Scientist: The starting design is a nanobody against a histidine kinase from an unclassified Duganella, possibly just one domain of it.

Target sequence: MKLLKNLGFGILLSCALLSPVLAGDKGSRDEAVSLTKKAVAFFGANGGAKTYAEINSNPERFVDRDLYVYVIDTKGIILAHGATPKVIGKDLSQVRDADGTYFVQQIIALVTANKAGWVDYKWVNPVTKQIESKSTYVEPIDGLGFAVGVYR

Starting nanobody: QVQLQESGGGLVQAGGSLRLSCAASGRTSDIPSMGWFRQAPGKEREFVATVVFIVDFIVYADFVKGRFTLSRDNAKNMVYLQMNSLKPEDTAVYYCGAKVGLSLAPTPESYDYWGQGTQVTVSS

Co-folded model of the target and the binder:
Amino acid sequence: MKLLKNLGFGILLSCALLSPVLAGDKGSRDEAVSLTKKAVAFFGANGGAKTYAEINSNPERFVDRDLYVYVIDTKGIILAHGATPKVIGKDLSQVRDADGTYFVQQIIALVTANKAGWVDYKWVNPVTKQIESKSTYVEPIDGLGFAVGVYR
Amino acid sequence: QVQLQESGGGLVQAGGSLRLSCAASGRTSDIPSMGWFRQAPGKEREFVATVVFIVDFIVYADFVKGRFTLSRDNAKNMVYLQMNSLKPEDTAVYYCGAKVGLSLAPTPESYDYWGQGTQVTVSS
Repeated sequence: MKLLKNLGFGILLSCALLSPVLAGDKGSRDEAVSLTKKAVAFFGANGGAKTYAEINSNPERFVDRDLYVYVIDTKGIILAHGATPKVIGKDLSQVRDADGTYFVQQIIALVTANKAGWVDYKWVNPVTKQIESKSTYVEPIDGLGFAVGVYR
Repeated sequence: QVQLQESGGGLVQAGGSLRLSCAASGRTSDIPSMGWFRQAPGKEREFVATVVFIVDFIVYADFVKGRFTLSRDNAKNMVYLQMNSLKPEDTAVYYCGAKVGLSLAPTPESYDYWGQGTQVTVSS
């Protein structure tokens, strides 16, 4: 396979982020769902306290490029966050994204209805350090929302 | 109540640098974000940079990325804007703003408190 070798020099300057961002730099929607289900399975086997500790402190298990897991309860309290430890324990139900969206309230609605789904909002990308559009998959379990988003 | 006071404006030649300061006083413990806006004559106030404490990072408007650096000193309740490689187009009154709400919107309407502004003039 010589395709990437032949492209590497031509992409160097203008695409250090982009062409090296090839399929491998940004997570996909399917990858976000898989990572979410991995965290949900771990929760089912190990309970909350161990799961939150792993999400918060073990990036090898629950962080993958710009994909990370967070867990939120029906009060809007962040119980675990793989990218931004400062939000852990905080109520984000009244936070509005850059477009004015109350995205945590939408997540709470999915959890309360016990339905998986997607929530769109703008948030910081921990890799680029920029506010970007994000689509976040939410899977409910036991009154908790397990969430992984993809940046576009 | 929160009071904001800007300083550090002035006249500088194109290519030069200035460092703006914003001192916050009053009930500052509940401020989740502070930032800089600017207003040129005949134009609307536009976003320059903000520090968003809840996510612990700094956001810049596209036009200033790479030339300006926002920093903060939490012990002194200060934010700074280091402006390098200044252009005549950067001439404006620069305002410090603070939010008490949890909006991440980079618009003037999302800010609750404003300083009185400091003039930056960049001569060609």

How does it sit?

Colleague: The structures and outcomes here are all computed, not measured. Numbering runs sequentially along each chain, not by an antibody scheme.

In CDR2, Ile54, Val55, Phe57 and Val59 rest against the target's Leu92, Trp123, Val124 and Ile131, respectively. Binder Asp56 forms a salt bridge with target Lys86, which also lies near the like-charged framework Arg72. In CDR3, Leu102, Leu104 and Ala105 follow the target's loop from Gln94 to Ala98, and both leucines make backbone hydrogen bonds with its Arg96.

Scientist: What happens with the binder replacements valine 55 to asparagine and serine 103 to glycine?

Colleague: Val55 touches target Trp123, while Ser103 grazes target Arg96 and Asp97. Computed binding goes down, with no reliable pose. Lost hydrophobic packing or a floppier CDR3 could be responsible.

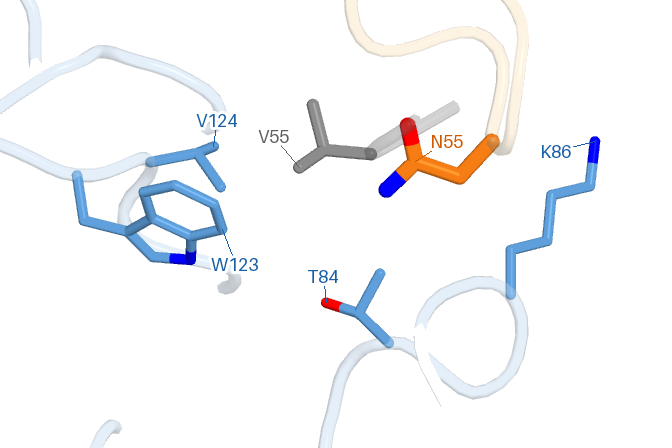
Valine 55 to asparagine, overlaid on the earlier pose near target Trp123, with the old side chain gray, the new orange and target residues blue. The close-ups each come from a single predicted structure, whose polar contacts are dashed; a bond that most other predictions lack is treated as absent in the text.

Scientist: And isoleucine 54 to tyrosine with serine 103 to glutamine?

Colleague: Ile54 meets target Leu92, and Ser103 only skims the target's loop. The pair is expected to hurt. The pose is uncertain, so crowding by the larger side chains is only a guess.

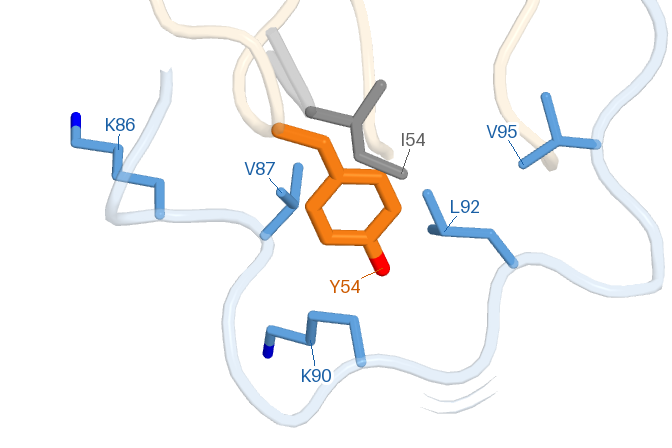
Isoleucine 54 to tyrosine, near target Val87 and Leu92.

Scientist: What about phenylalanine 57 to methionine with leucine 104 to glutamate?

Colleague: Phe57 touches target Val124, and Leu104 lies against target Asp97 and Trp123. Predicted affinity falls. No dependable pose emerges, but a carboxylate would probably sit poorly beside an aspartate and an aromatic ring.

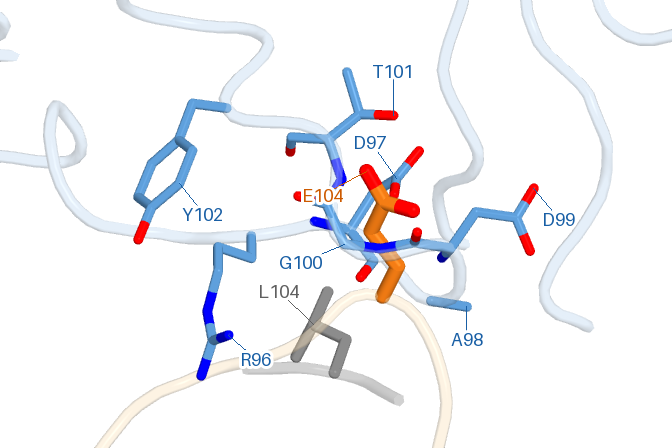
Leucine 104 to glutamate, overlaid on the earlier pose near target Asp97 and Asp99.

Scientist: Isoleucine 58 to valine, together with leucine 102 to isoleucine?

Colleague: Ile58 brushes target Lys129, while Leu102 contacts target Gln94, Val95 and the Arg96 backbone. This is predicted to be damaging, with no trustworthy contacts to explain why. The starting design remains the running best.

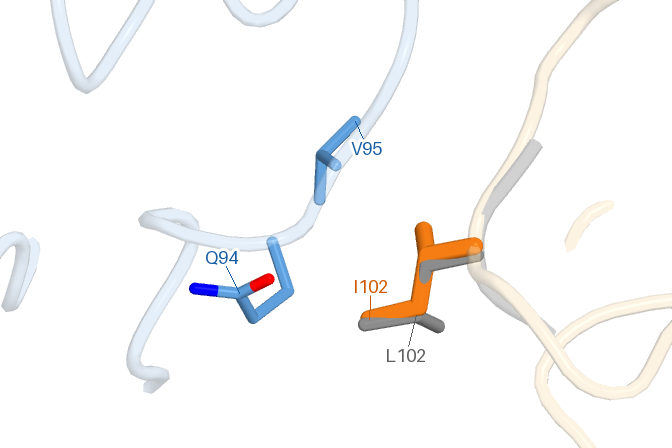
Leucine 102 to isoleucine, beside target Gln94 and Val95.

Scientist: How about valine 55 to leucine and alanine 105 to leucine?

Colleague: The old residues touch target Trp123 and Ala98, respectively. Computed binding goes up, making this variant the running best. Leu55 stays on Trp123, and Leu105 reaches target Gly100. Elsewhere, Phe57 gains target Ile131 and Leu104 gains Ala98, though Asp56, Val59 and Leu102 on the binder lose some packing. The larger hydrophobic side chains may fit more snugly, but neither can be credited alone.

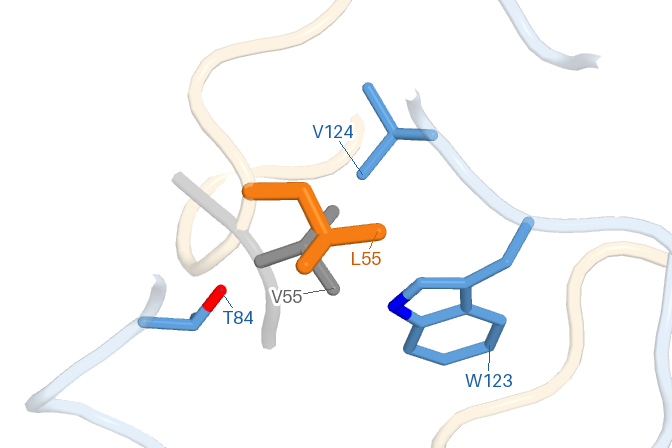
Valine 55 to leucine, beside target Trp123 and Val124.

Scientist: What of phenylalanine 57 to proline with leucine 102 to phenylalanine?

Colleague: Phe57 now covers target Val124 and Lys129 through Ile131, and Leu102 touches target Val95. Predicted affinity falls. Pro57 keeps only Val124 and Ile131, while Phe102 adds target Leu92. Proline may strain CDR2, or the ring may fit awkwardly.

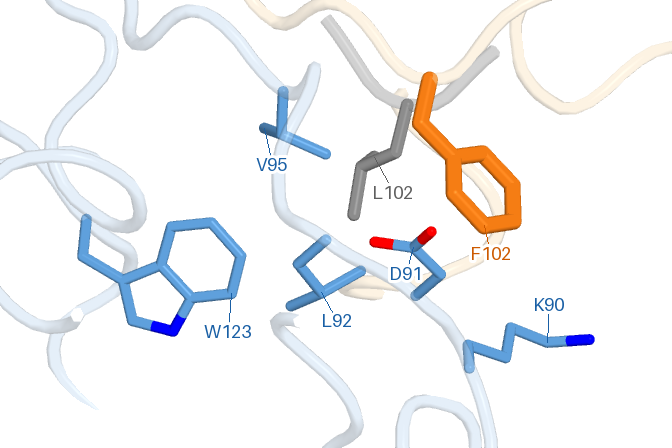
Leucine 102 to phenylalanine, near target Leu92, Val95 and Trp123.

Scientist: And leucine 104 to arginine with leucine 105 to isoleucine?

Colleague: Besides its backbone bond, Leu104 nestles against target Asp97, Ala98 and Trp123, while Leu105 touches target Gly100. Computed binding goes down sharply, leaving no reliable pose. Burying a charge at 104 is a plausible cause, though branching near the backbone at 105 could contribute.

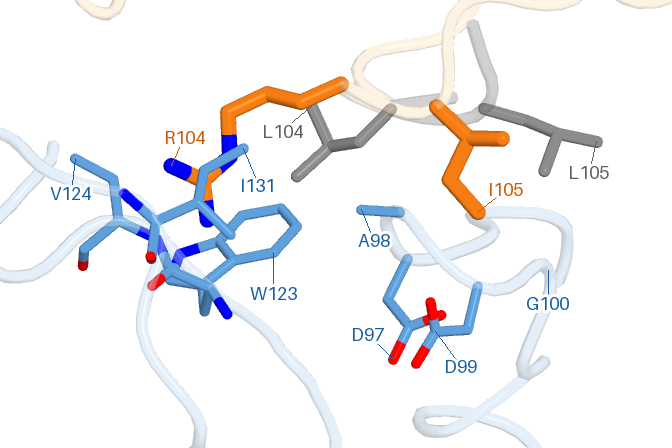
Leucine 104 to arginine and leucine 105 to isoleucine, overlaid on the earlier pose near target Asp97, Gly100 and Trp123.

Scientist: Phenylalanine 57 to isoleucine, plus lysine 99 to arginine?

Colleague: Phe57 spans target Val124 and Lys129 through Ile131, and binder Lys99 has no lasting contact. The pair is predicted to be advantageous and is carried forward. Ile57 touches just Val124 and Ile131, which may suit a compact aliphatic partner. Arg99 makes no steady contact, but an indirect effect is possible.

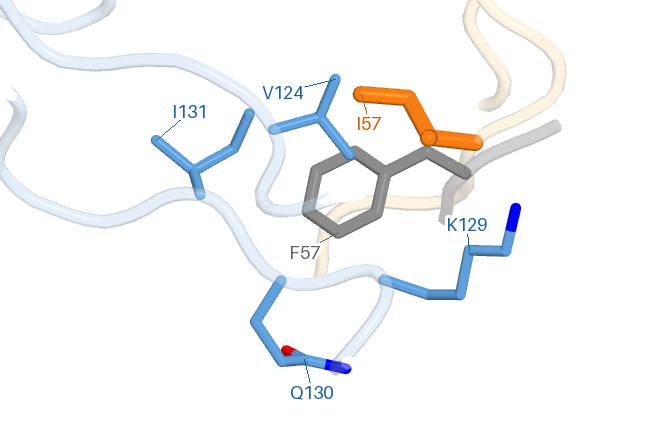
Phenylalanine 57 to isoleucine, beside target Val124 and Ile131.

Scientist: What do proline 32 to isoleucine and leucine 105 to tyrosine do?

Colleague: Pro32, in CDR1, has no regular partner, and Leu105 now rests on target Asp99. Predicted affinity rises, and both join the running best. Tyr105 lies against target Arg96, Asp99 and Gly100, with a backbone hydrogen bond to Asp97, while binder Leu102 gains target Trp123. The broad, partly polar side chain probably suits this charged loop, although Ile32 could act from outside the interface.

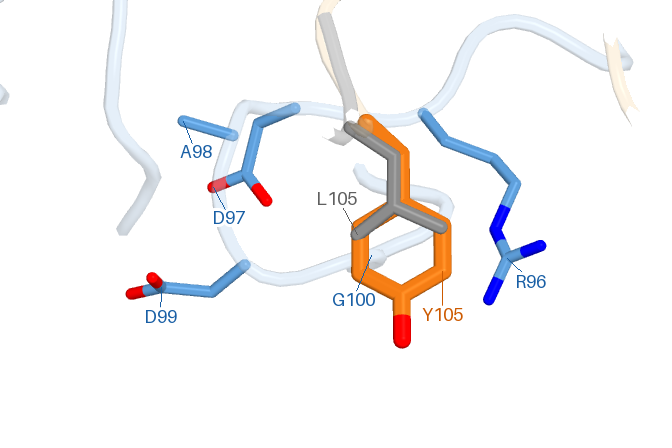
Leucine 105 to tyrosine, along target Arg96 through Gly100.

Scientist: And glycine 101 to isoleucine with proline 106 to asparagine?

Colleague: Gly101 has no steady contact, and Pro106 just grazes target Ala98. These replacements are expected to help, and both are kept. Neither new residue holds onto the target, so contacts don't explain the gain.

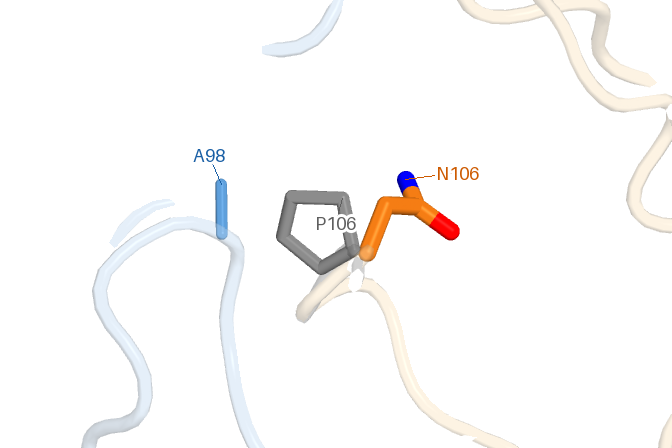
Proline 106 to asparagine, near target Ala98.

Scientist: How does methionine 34 to arginine with tyrosine 105 to lysine fare?

Colleague: Met34 has no stable target contact, whereas Tyr105 covers the target's Arg96 loop. Predicted affinity falls steeply. Neither new residue engages the target, the pose shifts, and binder Leu102 loses target Leu92. Losing the ring may matter, as may a charge at 34, which usually faces the nanobody's core.

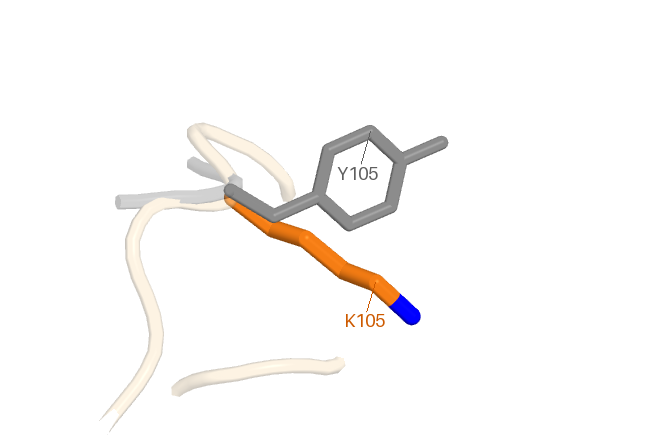
Tyrosine 105 to lysine, with the old binder overlaid on the new pose and no target residue close enough to draw.

Scientist: Isoleucine 57 to tyrosine and serine 103 to glutamate?

Colleague: Ile57 sits on target Val124 and Ile131, and Ser103 brushes target Val95 and Arg96. The variant is predicted to be severely damaging. Yet Tyr57 adds target Lys129, Gln130 and a hydrogen bond to the Ile131 backbone, while Glu103 forms a salt bridge and a hydrogen bond with Arg96. Meanwhile, binder Leu102 loses target Val95 and Trp123, and Leu104 loses target Ala98. That lost packing may outweigh the polar gains.

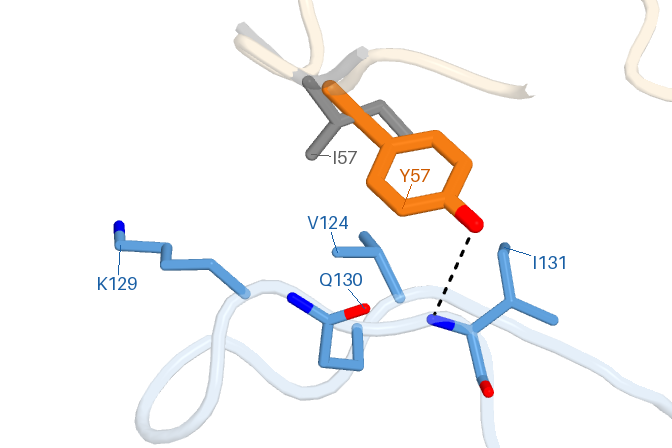
Isoleucine 57 to tyrosine, near target Val124 and Lys129 through Ile131.

Scientist: What about leucine 55 to phenylalanine with leucine 104 to isoleucine?

Colleague: Leu55 touches target Trp123 and Val124. Leu104 contacts target Asp97, Ala98, Trp123 and Ile131 and bonds to the Arg96 backbone. Computed binding goes down a long way. Phe55 adds target Thr84, binder Ile54 loses target Lys90, and Ile104 keeps the packing but lacks the backbone bond. Shape seems to matter as well as hydrophobicity.

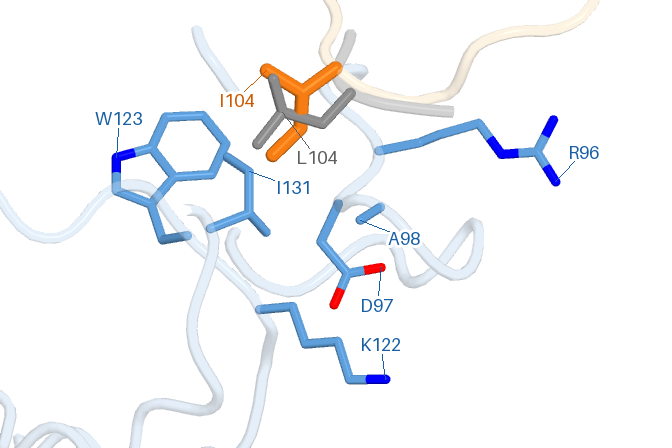
Leucine 104 to isoleucine, near target Arg96, Trp123 and Ile131.

Scientist: And isoleucine 57 to glutamine with leucine 104 to methionine?

Colleague: Both old residues meet target Ile131, with Ile57 also on the target's Val124 and Leu104 on its Trp123 and Arg96 loop. This is expected to hurt badly. Gln57 keeps the same partners and Met104 keeps the backbone bond, but Met104 loses target Ala98 and Ile54 loses target Val87. A polar amide on a hydrophobic patch could be costly, as could methionine's flexibility.

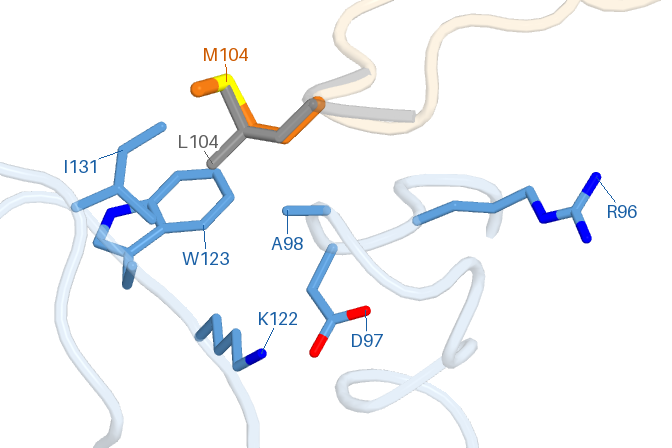
Leucine 104 to methionine, near target Ala98, Trp123 and Ile131.

Scientist: Isoleucine 54 to asparagine, with tyrosine 105 to alanine?

Colleague: Ile54 lies against target Lys86, Val87 and Lys90, and Tyr105 against target Arg96, Asp99 and Gly100. Predicted affinity falls greatly. Asn54 merely skims target Thr84 and Lys86, and Ala105 retains only the backbone bond to target Asp97. Lost side-chain packing is the likely cause.

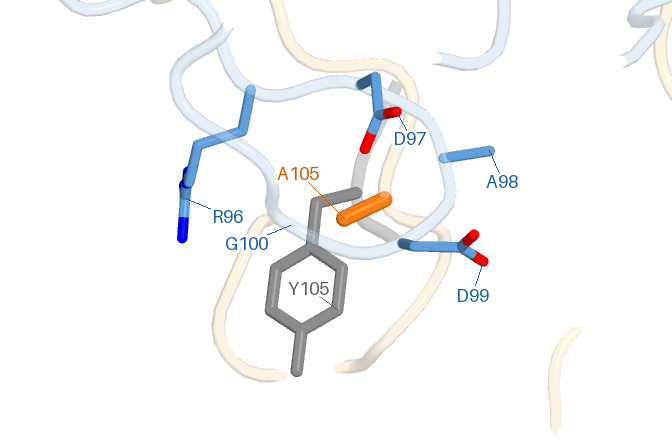
Tyrosine 105 to alanine, along target Arg96 through Gly100.

Scientist: What happens with isoleucine 57 to histidine and tyrosine 105 to lysine?

Colleague: Ile57 covers target Val124 and Ile131, and Tyr105 the target's Arg96 loop. The pair is predicted to be very damaging. The pose is unresolved, but both replacements may give up close packing.

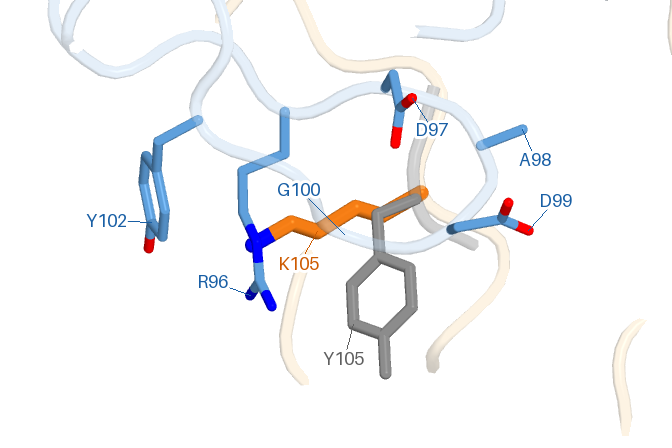
Tyrosine 105 to lysine, overlaid on the earlier pose near target Arg96, Asp97 and Asp99.

Scientist: Which design is best overall?

Colleague: The one carrying Ile32, Leu55, Ile57, Arg99, Ile101, Tyr105 and Asn106. Its predicted binding is far better than the starting design's, and its interface is modelled with confidence.

Its sequence: QVQLQESGGGLVQAGGSLRLSCAASGRTSDIISMGWFRQAPGKEREFVATVVFILDIIVYADFVKGRFTLSRDNAKNMVYLQMNSLKPEDTAVYYCGARVILSLYNTPESYDYWGQGTQVTVSS

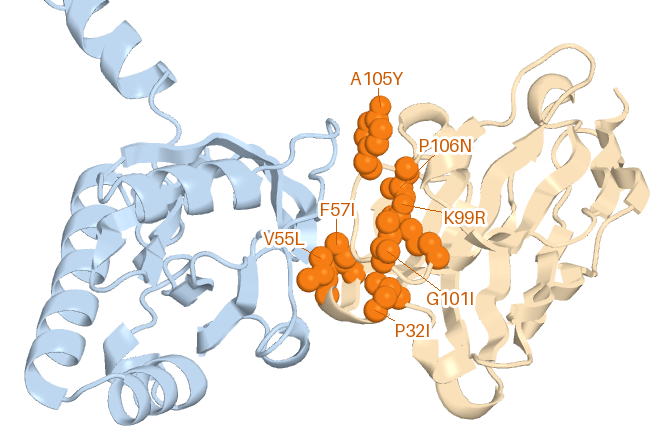
The final complex, with the target pale blue, the binder pale orange and side chains that differ from the start as orange spheres.

Scientist: So what does this target want from a binder?

Colleague: The predictions favor aliphatic side chains in CDR2: Ile54 against target Lys86, Val87 and Lys90, and Leu55, Ile57 and Val59 across target Trp123, Val124 and Ile131. In CDR3 they favor Leu102 on target Leu92, Val95 and Trp123, Leu104 between the target's loop and strands, and Tyr105 over that loop. The backbones of 104 and 105 pair with target Arg96 and Asp97.

They disfavor variants with polar residues at binder positions 54, 55 or 57, a charge or altered shape at 104, or lysine or alanine in place of Tyr105. Because replacements come in pairs, each of these preferences is an inference. Overall, the predictions favor preserving hydrophobic packing and backbone pairing over adding polar contacts at their expense.